The starting design was a nanobody set against the addiction module toxin RelE from the Patescibacteria group.

Target sequence: MANSPKLNFVFSIEFKKILEKMAKKDKLGLKKIEDQIYKIISNPLVGKPLRNVMKNYRRVHIGHFVLVYKIENKEITFADYDHHDRIYKKYSFI

Starting nanobody: EVQLVESGGRLVRTGGSLRLSCAASGDTFIILIIGWFRQAPGKEREVVAEILYLVGAPWHADFVKGRFTISRDNAKNTVYLQMNSLKPEDTAVYYCAATSLSNVENEYDHWGQGTQVTVSS

Backbone model:
Amino acid sequence: MANSPKLNFVFSIEFKKILEKMAKKDKLGLKKIEDQIYKIISNPLVGKPLRNVMKNYRRVHIGHFVLVYKIENKEITFADYDHHDRIYKKYSFI
Amino acid sequence: EVQLVESGGRLVRTGGSLRLSCAASGDTFIILIIGWFRQAPGKEREVVAEILYLVGAPWHADFVKGRFTISRDNAKNTVYLQMNSLKPEDTAVYYCAATSLSNVENEYDHWGQGTQVTVSS
């Protein structure tokens, strides 16, 4: 018996830690992220490519923050969330 | 820790309506998804509906679309399953379950005890 949600997505370990901290300190931000998760699982192509060379990775902006996800084999993995400056710096070396 | 308690299951006639409740307690801020499942005698447990807990965004299985509605009360840590146009094939034990942000695997790891729904002809 599969115990996985039918809302078909996966959270990376790093992303779960980010959300867990937000649940304690920034419930409004967490609510905005959940709204975007719902939109992304409904239409995975709503985000833009993170970089040309990172073909599977996409992103959306939530204010000054960026939610990063990837699509592989029809599975969506939510991977990162941080201020846009740190996100674009983090992924500029790949 | 999160605890879930279902209520509202009973005997109803075909075509009738019933609302099930799933009350959550404990560290409810870590709940990501609440799901309603059902298991009829001799059948495997199946998902009926799911809800993203904080925003109330729903999903429903095709076999219940138009008849069942999952929702969350903004003021309470309670998720509902409104069941309309009930059929005998809806007879089952109904469970609510949760996945949490602290679960490394993206799985339902908290389960209620179940509530019996019986739909008579």

All structures and binding outcomes here are predictions, with no experiments behind them. Residues are numbered sequentially along each chain, not by an antibody scheme.

The binder's CDR1 placed Leu32 and Ile33 against target Phe9. CDR2 reached from the target's N-terminal loop to the helix bearing Glu34 and Tyr38, while CDR3 met that loop and the helix bearing target Lys16 and Glu20.

## Step 1: V55T+A57G+V104D

Binder Val55 lay against target Lys31, Glu34 and Asp35, Ala57 touched target Tyr38, and the Val104 backbone hydrogen-bonded to target Lys16. Together, the replacements were predicted to diminish binding. No reliable pose emerged, and no single change could be blamed.

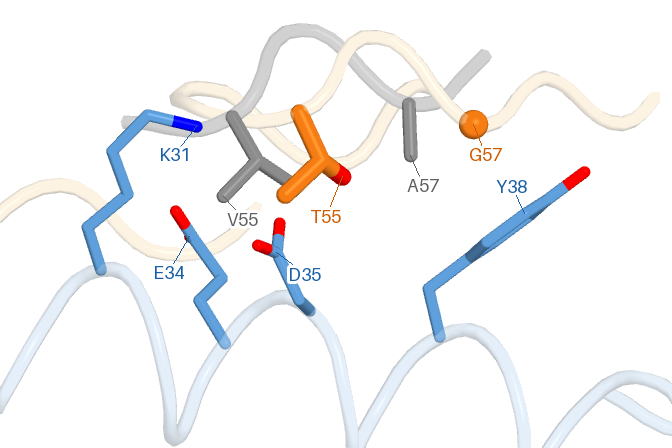
V55T and A57G near target Lys31, Glu34, Asp35 and Tyr38, with old side chains gray, new ones orange and target residues blue. Dashes in these pictures mark polar contacts in a single prediction; the text goes by what most predictions agree on, which may be fewer bonds.

## Step 2: L54R

Binder Leu54 rested on target Leu30 and Glu34, its backbone hydrogen-bonding to the latter. With arginine, predicted affinity fell. The variant's placement was uncertain, but nonpolar packing may matter more here than a positive charge near the glutamate.

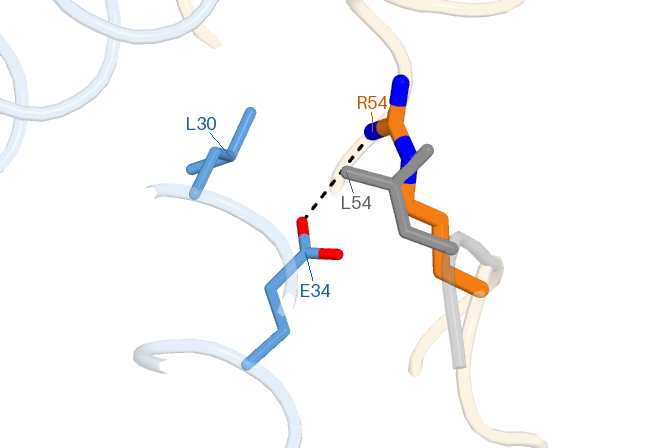
L54R beside target Leu30 and Glu34.

## Step 3: F29S+L54R+P58T

Arginine 54 returned with replacements of binder Phe29, which grazed target Ala23 and Lys27, and Pro58, which grazed target Tyr38. The variant was inferior by the score and could not be placed reliably. Since L54R had lost alone, this said little about its companions.

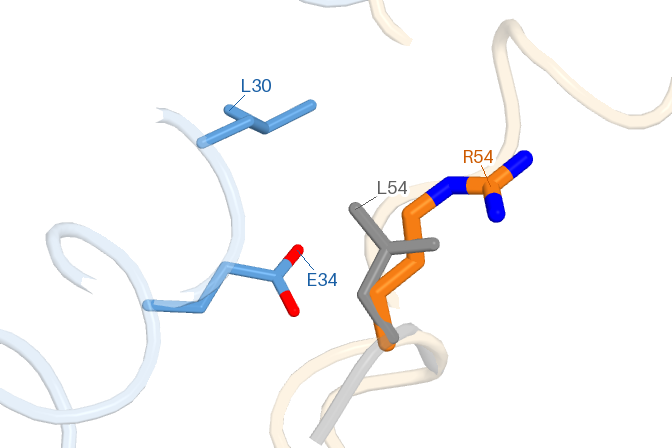
L54R overlaid on the earlier pose, near target Leu30 and Glu34.

## Step 4: L54V+V55H+P58I

Binder Leu54 and Val55 both made backbone hydrogen bonds to target Glu34, and Pro58 skimmed target Tyr38. This variant was predicted to bind more weakly than the start. Its contacts were unresolved, though reshaping CDR2 at three places may have spoiled its fit to the helix.

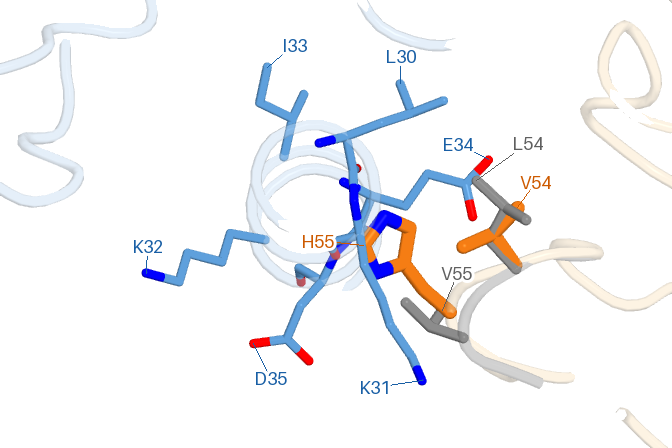
V55H and L54V overlaid on the earlier pose, along target Leu30 to Asp35.

## Step 5: V55A

Binder Val55, against target Lys31, Glu34 and Asp35, was shortened to alanine. Predicted affinity rose, making this the running best.

Ala55 gave up target Lys31 but kept the other contacts, including the backbone hydrogen bond. Elsewhere, binder Leu101 gained target Phe11, and binder Tyr108 lost target Ser4. A methyl group may sit against this helix more easily than a branched side chain.

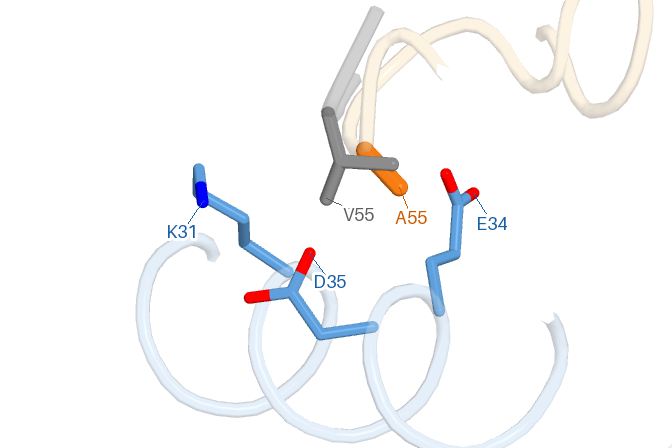
V55A beside target Lys31, Glu34 and Asp35.

## Step 6: L54I+A57G+N106D

In the running best, binder Leu54 touched target Leu30, Lys31 and Glu34, Ala57 met target Tyr38, and Asn106 met target Pro5. The combination was predicted to be strongly deleterious. Without a dependable pose, the cause remained open.

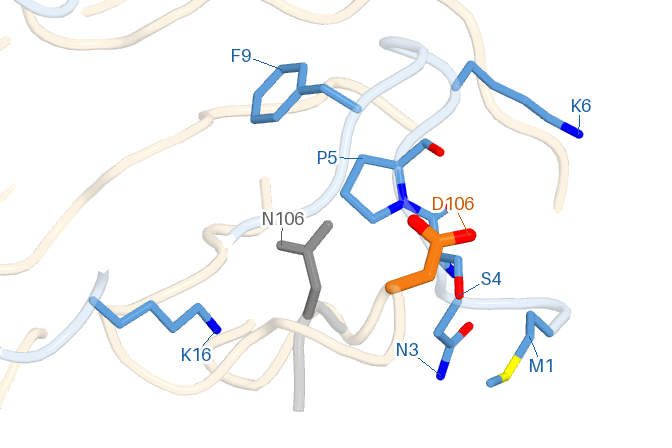
N106D overlaid on the earlier pose, with target residues including Pro5, Phe9 and Lys16.

## Step 7: I30Y+L101F+V104E

Binder Ile30 had no consistent partner, Leu101 lay against target Phe11, Leu19 and Glu20, and Val104 brushed target Ile13 and Lys16. Predicted affinity fell. The model gave no trustworthy contacts to separate the three effects.

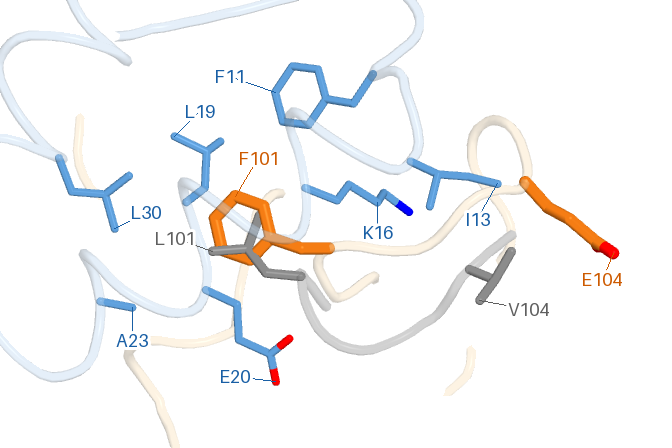
L101F and V104E overlaid on the earlier pose, near target Phe11, Lys16, Leu19 and Glu20.

## Step 8: L54R

Arginine again replaced binder Leu54, which touched target Leu30, Lys31 and Glu34, this time beside Ala55. The variant was predicted to bind far more weakly. Its pose was again uncertain, but losses in both backgrounds suggested that a long, charged side chain suits this site poorly.

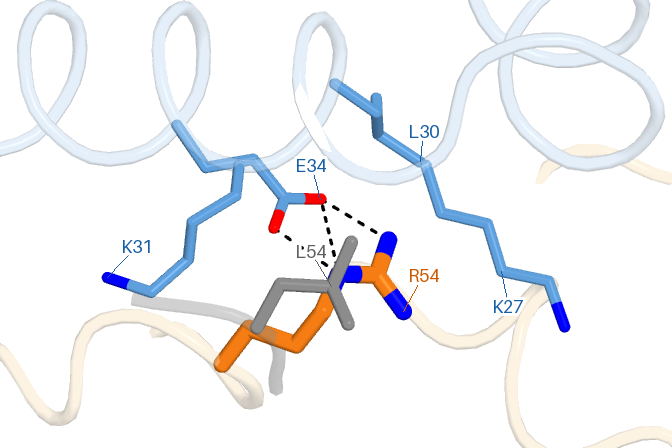
L54R near target Lys27, Leu30, Lys31 and Glu34.

## Step 9: I31N

Binder Ile31 made only glancing contact with target Glu34. Asparagine was far inferior by the score and yielded no reliable pose. So marginal a contact does not explain the loss; perhaps isoleucine supports the shape of CDR1.

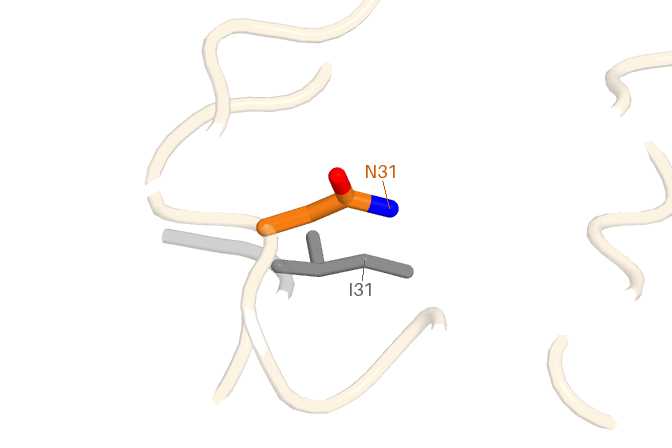
I31N, with no target residue close enough to be drawn.

## Step 10: L52I+S102F+Y108R

Binder Leu52 touched target Phe9, and Ser102 grazed target Glu20. Binder Tyr108 rested on target Pro5 and shared a backbone hydrogen bond with target Asn3. Replacing all three was predicted to diminish binding sharply. The complex was too uncertain to show why.

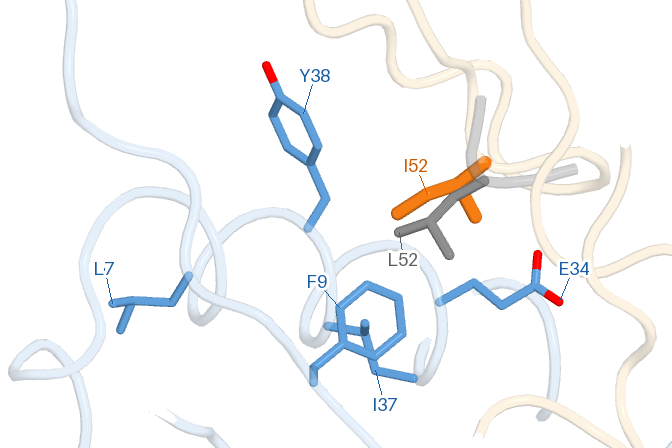
L52I among target Leu7, Phe9, Glu34, Ile37 and Tyr38.

## Step 11: E50F

Binder Glu50 lay against target Pro5 and Lys6 and hydrogen-bonded to the backbone of target Lys6 and Leu7. Phenylalanine was predicted to be deleterious. No firm pose resulted, but a phenyl ring cannot make those hydrogen bonds, a likely cause.

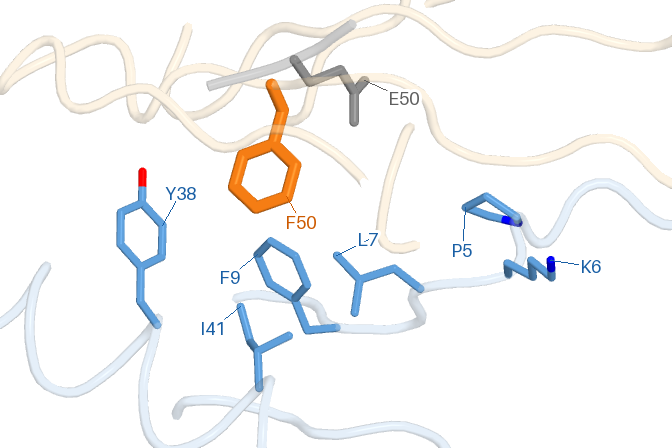
E50F near target Pro5, Lys6, Leu7 and Phe9.

## Step 12: F29W

Binder Phe29, resting on target Ala23, was enlarged to tryptophan. Predicted affinity fell steeply. The new contacts could not be established, though the larger ring may have been hard to accommodate.

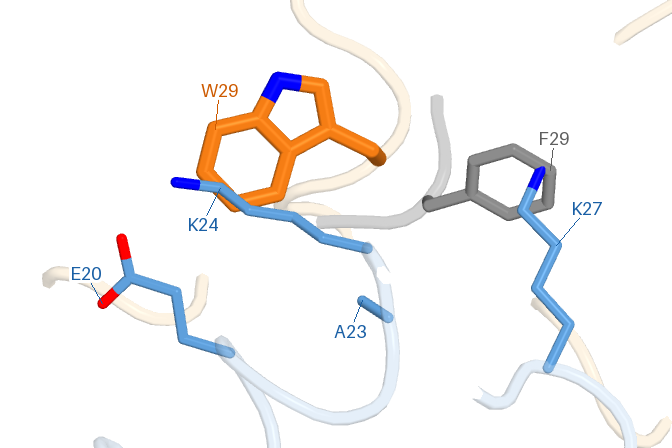
F29W near target Glu20, Ala23, Lys24 and Lys27.

## Step 13: L52F

Binder Leu52, whose steady partner was target Phe9, became phenylalanine. This was predicted to boost binding greatly, and it joined V55A in the running best.

The ring reached target Leu7, Phe9, Glu34, Ile37 and Tyr38. It probably filled a largely hydrophobic space between loop and helix that leucine had left partly empty. Binder Leu32 also gained contact with target Glu34 and the Pro58 backbone hydrogen-bonded to target Tyr38, while binder Leu101 lost target Phe11.

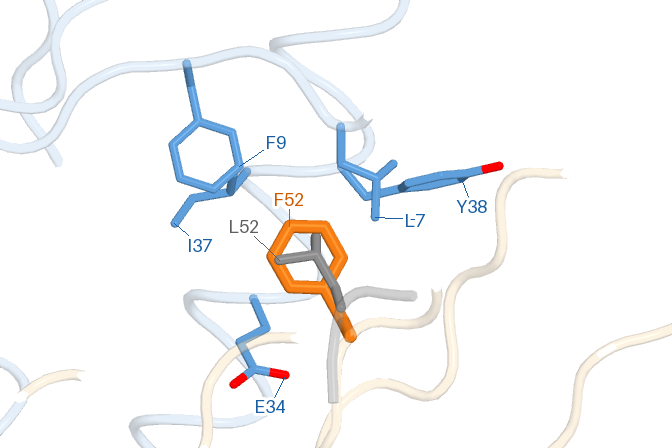
L52F among target Leu7, Phe9, Glu34, Ile37 and Tyr38.

## Step 14: F29S+T99R+V104E

Binder Phe29 now touched target Ala23 and Lys24, Thr99 met target Pro5, and Val104 just reached target Lys16. The variant was far superior by the score, and all three replacements were carried forward.

Ser29 only grazed target Ala23, while Arg99 lay against target Phe9 and hydrogen-bonded to its backbone. Glu104 touched target Ile13, formed a salt bridge with target Lys16 and paired backbones with target Phe11. Binder Ser102 gained a hydrogen bond to target Glu20, as did Asn106 to target Pro5 and Asn8. In exchange, binder Ile33, Asn103 and Tyr108 lost their respective links to target Pro5, Lys16 and Asn3.

The new polar network around CDR3 plausibly drove the gain, but no replacement was isolated. F29S and V104E had each appeared in a losing combination, a reminder that a group's result need not apply to each member.

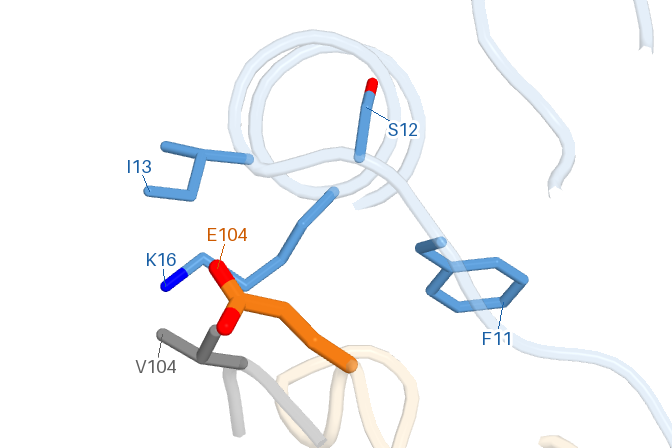
V104E near target Phe11, Ser12, Ile13 and Lys16, with the old binder overlaid on the new pose.

## Step 15: E50L

Binder Glu50 still hydrogen-bonded to the backbone of target Lys6 and Leu7, touching both and target Pro5. With leucine, the design was predicted to bind much more weakly.

Leu50 retained only target Leu7, which binder Ile33 and Phe52 lost, and binder Ser102 lost its bond to target Glu20. Together with E50F, this suggested that the carboxylate holds the target loop in place for its neighbours.

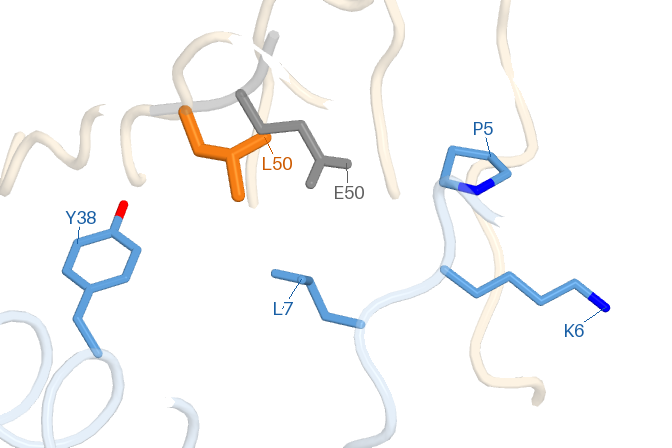
E50L near target Pro5, Lys6, Leu7 and Tyr38.

## Step 16: S29Y+L54T+L101F

Binder Ser29 skimmed target Ala23, Leu54 met target Leu30, Lys31 and Glu34, and Leu101 touched target Leu19 and Leu30. Predicted affinity fell sharply, and the running best stood.

Tyr29 lay against target Ala23 and Lys24, and Phe101 added target Phe11. Thr54 kept its backbone bond to target Glu34 but lost the packing there. Binder Asn106 gained target Val10, while binder Glu50, Ala55 and Ser102 each lost an interaction, with target Lys6, Asp35 and Glu20 respectively. The added aromatic contacts apparently did not offset these losses.

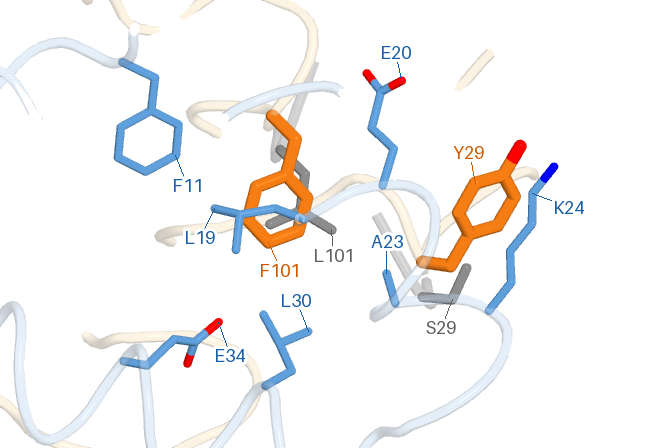
L101F and S29Y near target Phe11, Leu19, Ala23, Lys24 and Leu30.

## What the target wants

The best design came from step 14. It carried F29S+L52F+V55A+T99R+V104E and was predicted to bind far more tightly than the start, with a confidently modelled interface.

Final nanobody: EVQLVESGGRLVRTGGSLRLSCAASGDTSIILIIGWFRQAPGKEREVVAEIFYLAGAPWHADFVKGRFTISRDNAKNTVYLQMNSLKPEDTAVYYCAARSLSNEENEYDHWGQGTQVTVSS

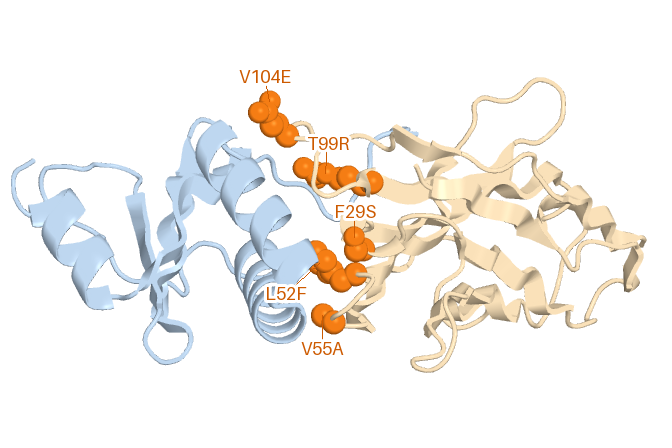
The final complex, with the target pale blue, the binder pale orange and side chains that differ from the start as orange spheres.

The predictions favor a hydrophobic centre, with binder Phe52 between target Leu7, Phe9, Ile37, Tyr38 and Ile41, supported by binder Leu32 and Ile33. Beside it, they favor glutamate at binder position 50 to hold the target loop's backbone, and leucine at 54 and a small alanine at 55 against target Glu34. Binder Arg99 at target Phe9 and Glu104 at target Lys16 are favored as a set with Ser29.

They argue against nonpolar replacements at binder position 50, arginine at 54, asparagine at 31 and tryptophan at 29. Added aromatic bulk was favored only at position 52, where there appeared to be room to fill.